# Minibinder design against a putative phage head-tail adaptor

Sequence of the target, a putative phage head-tail adaptor from Peptoniphilaceae: MFTEIITLLKKVKTIDEYGDTKITYEKKEVFGRLDRVYFSEALQAMSQGFENQFRFTLSDYYDYQKEEELIFDDEKYRIINTQRKGTSIELNCIKGID

Sequence of the starting minibinder: SYNFSAQELQILKQSAQQLIQALQAQGDDSEQPRRIIKNLRKLARKNNAEILHRYIIQQREEMLEESDDPRFRQRLRQIPDPVQ

A model of the two together, with the target as the first chain:
């Protein structure tokens, strides 16, 4: 069951009327689930400096367009890597990185 | 795609409430129905008809696949869909 709403964040660079680069974020709500983080995977992430690793599986692989961050339950996550799983995709994330 | 009118958004909010009521009538205190109810309320408050519609349809279809309860299935089938 893909019961969760996950907001994917895409960085968009634009040039304002003065020629300066402006960075904004484009938001896209998609559906997924929070998968349990396995203990041995979490220990490996901690040794690499990533303490709060979370895995989100999106219901539709094509919803993912190389976004680098997401929001879930009003908290921001950075997407470290991804793996396609049939018609879905797993996003391995760390919490709290802005 | 499809452009939802303000009237269709109100129908979707009513459909979200009907889905909440169907889940509450199940009496299932587990985390999954509680999360679905929370998410329906959040989406109804955002006034984004497209995402609310997609969520209602996805959850309805997944629950119809999982449940053998004929009363619950009947309630799910009666939820309005302005797109049809």
């Amino acid at each position: 069951m893909f019961t969760e709403i996950i907001t994917l964040l895409k960085k968009v660079k634009t040039i304002d009327e003065y020629g300066d680069t402006k960075i904004t974020y484009e938001k896209k709500e998609v559906f997924g689930r929070l998968d349990r983080v396995y203990f041995s995977e979490a220990l490996q992430a901690m040794s690499q400096g990533f303490e709060n690793q979370f895995r989100f599986t999106l219901s539709d692989y094509y919803d993912y367009q190389k976004e680098e961050e997401l929001i879930f339950d009003d908290e921001k996550y950075r997407i470290i890597n991804t793996q396609r799983k049939g018609t879905s995709i797993e996003l391995n994330c760390i919490k709290g990185i802005d | 795609s499809y452009n939802f009118s303000a009237q269709e958004l109100q129908i979707l909010k009513q459909s979200a409430q009907q889905l909440i009521q169907a889940l509450q009538a199940q009496g299932d205190d587990s985390e999954q129905p509680r999360r679905i109810i929370k998410n329906l309320r959040k989406l109804a408050r955002k006034n984004n008809a497209e995402i609310l519609h997609r969520y209602i349809i996805q959850q309805r279809e997944e629950m119809l696949e999982e449940s053998d309860d004929p009363r619950f299935r009947q309630r799910l089938r009666q939820i309005p869909d302005p797109v049809q």

All structures and effects on binding described here are computed predictions, not measured results.

## Contacts around target Glu4, Phe31 and Thr3

Predicted binding of the target deteriorated after the mutation R35L in binder helix 2. Arg35 had formed salt bridges with target Glu4 and Asp73, which an uncharged leucine cannot make. The mutant could not be placed reliably on the target, so the loss of charge pairing was only a likely cause. The starting design remained the parent, the best design so far and the basis for the next mutant.

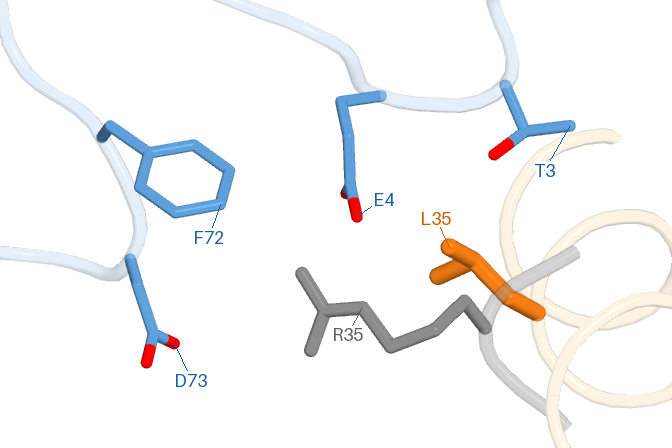
R35L beside target Thr3, Glu4, Phe72 and Asp73, with the old side chain in gray, the new one in orange and target residues in blue. The close-ups each come from a single predicted structure, whose polar contacts are dashed; the text goes by what most predictions agree on, which may be fewer bonds.

For R54I, in helix 3, the computed verdict was a large loss. Binder Arg54 had rested against target Phe31, and the mutant had no dependable binding geometry. Although isoleucine is hydrophobic, its short, branched side chain may not reach the ring as a long, flexible arginine does.

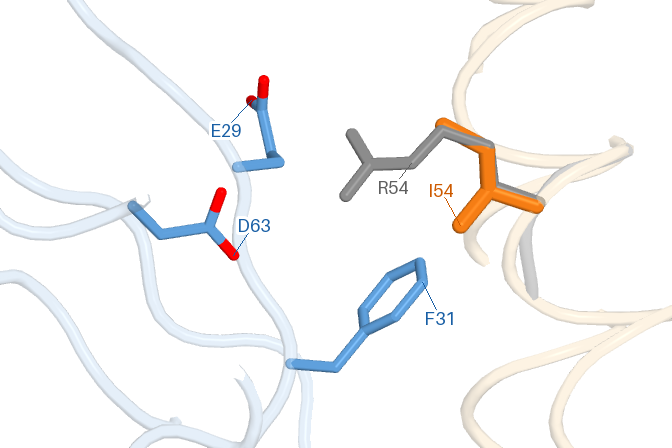
R54I, with the mutant laid onto the parent's pose, near target Glu29, Phe31 and Asp63.

Y55E, at the next binder position, was predicted to destabilize the complex severely. Tyr55 had hydrogen-bonded to the backbone of target Thr3 while packing against Thr3, Ile5 and Phe31. The mutant's placement was uncertain, but glutamate would remove the aromatic surface and bring a charge to a largely nonpolar patch.

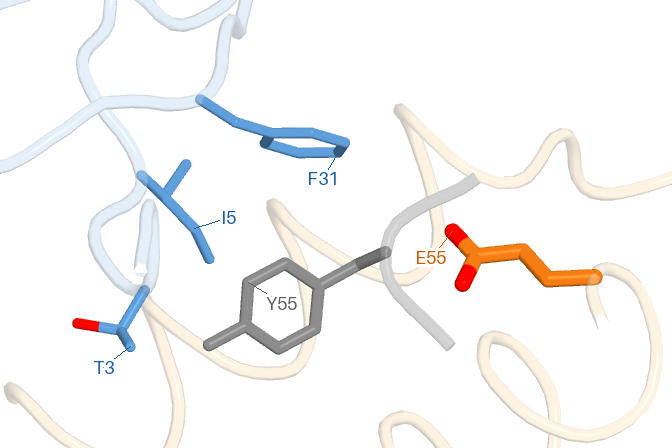
Y55E, with the mutant superimposed on the parent's pose, near target Thr3, Ile5 and Phe31.

## Along the target's N-terminal segment

The binder bearing E62Q, in helix 3, outperformed the parent in the predictions and became the new parent. Like the glutamate, Gln62 lay against target Met1 and hydrogen-bonded to the backbone of Phe2, and it added packing against Phe2. Binder Gln58 meanwhile lost its own bond to that backbone. A neutral amide, able both to donate and to accept hydrogen bonds, may suit this site better than a carboxylate.

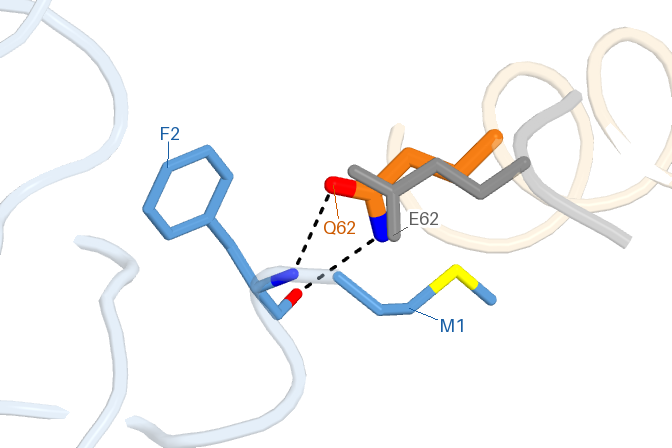
E62Q next to target Met1 and Phe2.

With Q59Y, the binder's predicted rank fell far below the parent's. Gln59, in helix 3, had also hydrogen-bonded to the backbone of target Phe2. No trustworthy arrangement emerged for the mutant, perhaps because a bulky ring could neither fit there nor reproduce the amide's bond.

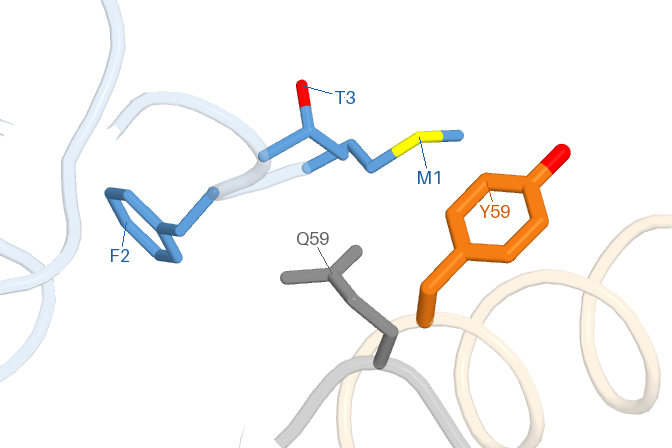
Q59Y with target Met1, Phe2 and Thr3.

Following N39L, in helix 2, the target was expected to be bound less well than by the parent. Binder Asn39 had hydrogen-bonded to target Glu4 and the Thr3 backbone, and had touched Ile5. Leucine only grazed Thr3 and Glu4, suggesting that similar size could not make up for the missing polar group.

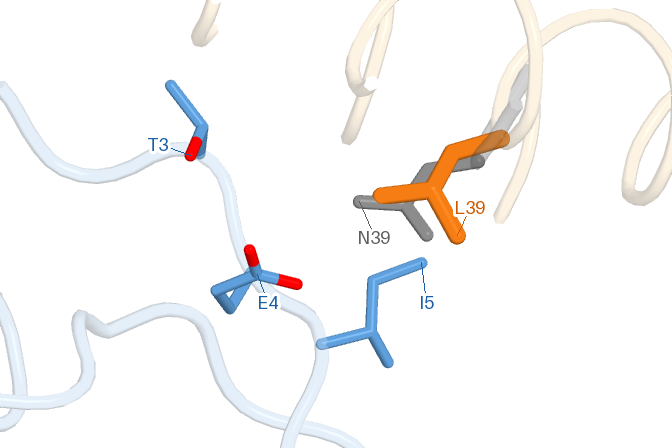
N39L alongside target Thr3, Glu4 and Ile5.

Modelled binding deteriorated sharply after Q59N, and the mutant's position on the target was unresolved. Asparagine keeps the amide of binder Gln59 but is one methylene shorter, possibly too short to reach the backbone of target Phe2. Together with the tyrosine result, this suggested that the position needed both the length and the chemistry of glutamine.

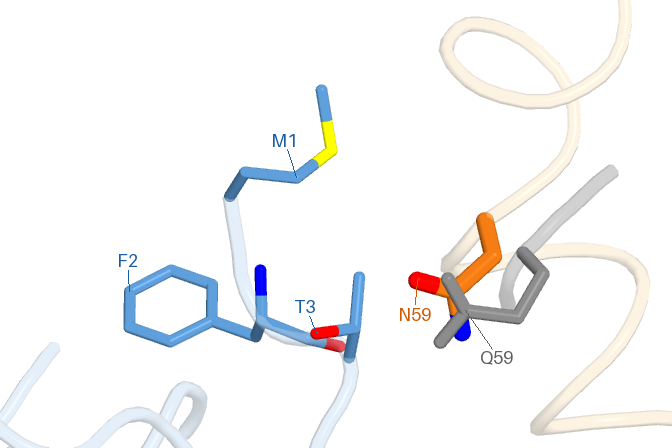
Q59N with target Met1, Phe2 and Thr3.

The verdict on M63G, in helix 3, was a predicted loss. Binder Met63 had only brushed target Met1, and glycine made no consistent contact. Binder Gln32 also lost its packing against Met1, although Gln58 regained its bond to the target Phe2 backbone. Glycine may have loosened the helix or left Met1 less well enclosed.

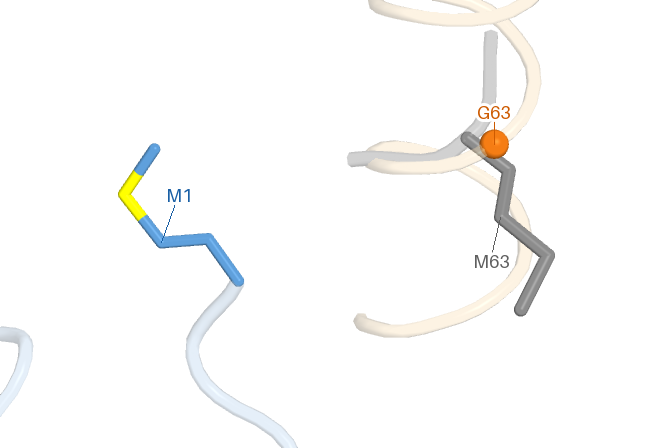
M63G near target Met1.

Q62L was predicted to destabilize the complex, and it yielded no reliable bound structure. Binder Gln62 had combined packing against target Met1 and Phe2 with a hydrogen bond to the Phe2 backbone. Leucine could in principle supply the packing but not the bond, which pointed to the polar contact as important.

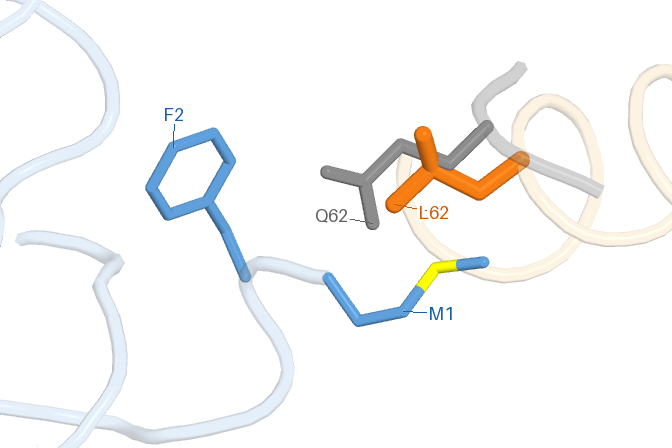
Q62L next to target Met1 and Phe2.

The binder bearing M63R was computed to underperform the parent. Arginine made only glancing contact with target Met1 and Thr3, and binder Gln32 again came away from Met1. Since arginine is comfortable in helices, disturbed packing around Met1 was a better shared explanation for the glycine and arginine results than helix flexibility.

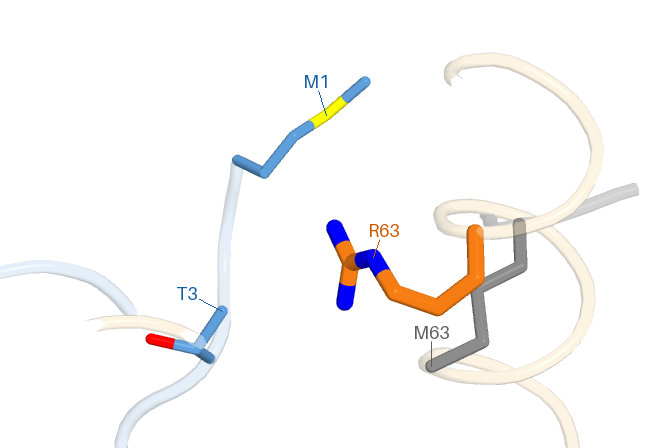
M63R near target Met1 and Thr3.

## Target Glu29 and Met1, at opposite ends of the interface

With I51T, early in helix 3, the binder ranked above the parent in predicted binding, and the mutation was carried forward with E62Q. Ile51 had packed against target Glu29 and Phe31. Threonine kept that packing and added a hydrogen bond to Glu29, as did Asn48 in the nearby binder loop. A hydroxyl on a similarly branched side chain probably made a better neighbour for the carboxylate.

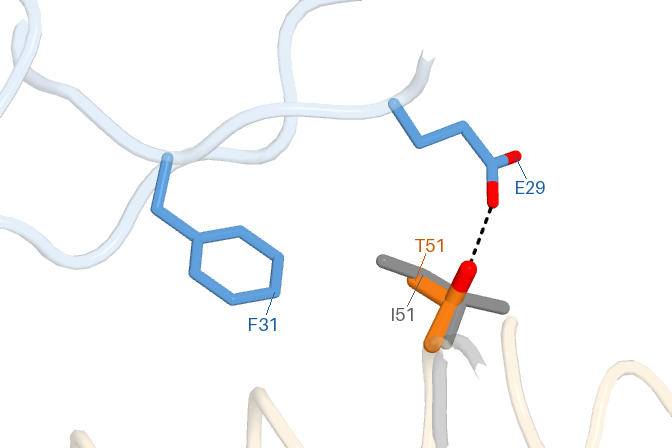
I51T beside target Glu29 and Phe31.

Following K46R, in helix 2, the target was expected to be bound about as well as by the parent, and lysine was retained. Binder Lys46 had paired with target Glu29 in the starting design but had no persistent contact in this parent. Arginine restored the salt bridge to no evident benefit, perhaps because Glu29 already had partners in binder Asn48 and Thr51.

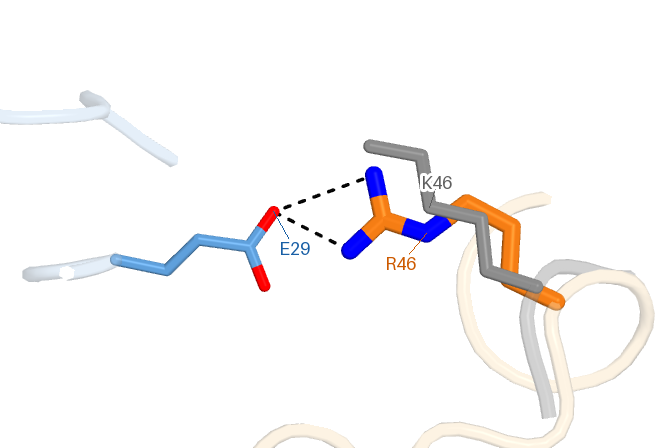
K46R with target Glu29.

Predicted binding deteriorated after Q62F. Phenylalanine kept the contact with target Met1 but gave up the hydrogen bond to the Phe2 backbone. Binder Gln58 picked up a bond to that backbone, while Glu66 lost touch with target Met1. As with leucine, hydrophobic bulk seemed a poor exchange for the amide.

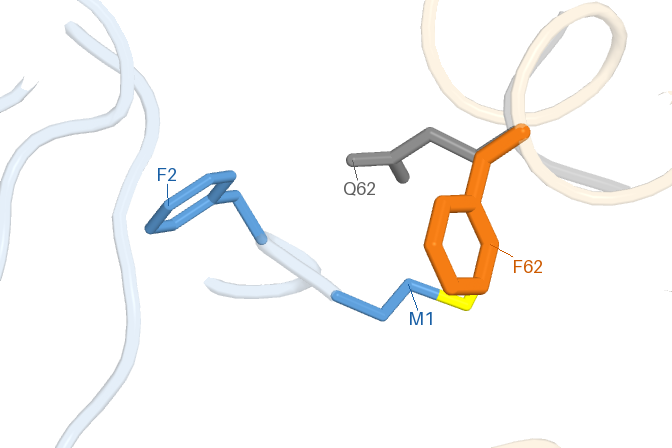
Q62F next to target Met1 and Phe2.

For T51N, the modelled verdict was a loss. Asparagine still hydrogen-bonded to target Glu29 but no longer packed against it or Phe31. Binder Asn48 and Arg54 lost their hydrogen bonds to Glu29, and Tyr55 drew away from target Ile5. New contacts did not compensate: binder Arg35 packed against target Glu4, Arg54 paired with target Asp63, and Gln58 bonded to the target Phe2 backbone. Threonine apparently combined the packing of isoleucine with the hydrogen bonding of asparagine.

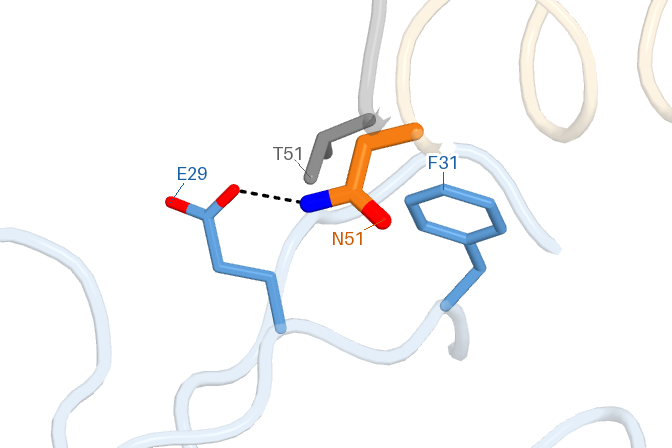
T51N beside target Glu29 and Phe31.

## The target's aromatic and acidic patches

Q58F, in helix 3, was predicted to stabilize the complex greatly, and this mutant became the parent. Binder Gln58 had packed only against target Phe31, whereas phenylalanine reached Phe2, Phe31 and Ser59. The ring probably buried more nonpolar surface against the target's aromatic residues. Little was given up, since the glutamine's backbone hydrogen bond was already absent in the preceding parent.

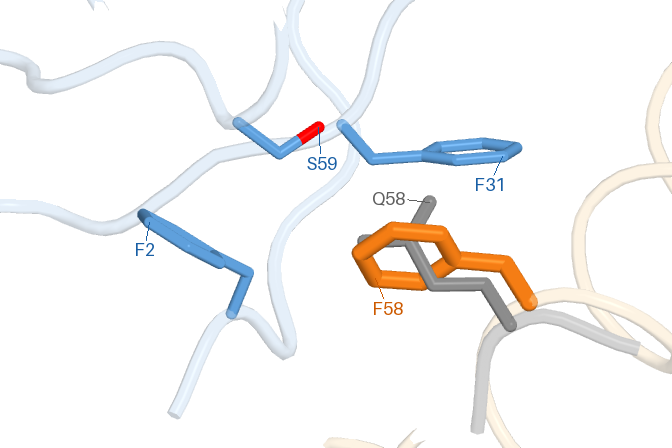
Q58F among target Phe2, Phe31 and Ser59.

The binder bearing R35E underperformed that parent in the predictions. Arg35 had packed against target Glu4 and formed salt bridges with it and Asp73. Glutamate touched Thr3 and Glu4 but set its negative charge close to that of Glu4. Binder Lys42 also lost its salt bridge to target Asp74, and Gln62 its packing against target Phe2. Taken with R35L, this suggested a preference for positive charge here.

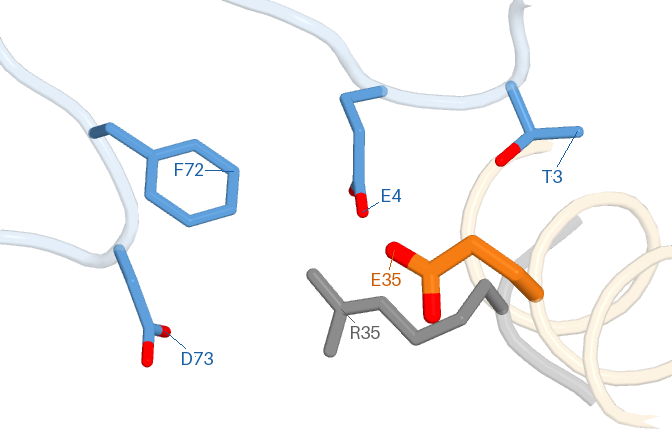
R35E beside target Thr3, Glu4, Phe72 and Asp73.

## The whole interface

The best design carried I51T, Q58F and E62Q, and ranked far above the start in predicted binding, with a confidently modelled interface.

Its sequence: SYNFSAQELQILKQSAQQLIQALQAQGDDSEQPRRIIKNLRKLARKNNAETLHRYIIFQREQMLEESDDPRFRQRLRQIPDPVQ

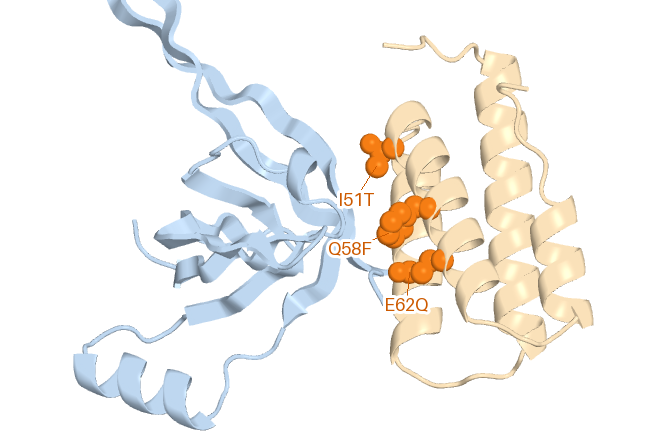
The final complex, with the target in pale blue, the binder in pale orange and the side chains that differ from the start as orange spheres.

The predictions favored a binder that hydrogen-bonds to the target's N-terminal backbone and covers the nonpolar surface beside it. Binder Gln59 and Gln62 served the backbone of target Phe2, while Asn39 and Tyr55 served that of Thr3. Aromatic rings at binder positions 55 and 58, with the long Arg54, covered the patch around target Phe31. At the edges, the preferences were for a small, branched hydrogen-bond donor at 51 facing target Glu29, a positive charge at 35 facing target Glu4 and Asp73, and methionine at 63 near target Met1.

The predictions argued against replacing the binder's backbone-bonding amides with hydrophobic or aromatic side chains, shortening Gln59, placing an acid at 35 or 55, or trading away packing at 51, 54 or 63. Added hydrophobic bulk was favored only at 58, where it met the target's aromatic rings and displaced no hydrogen bond of its parent.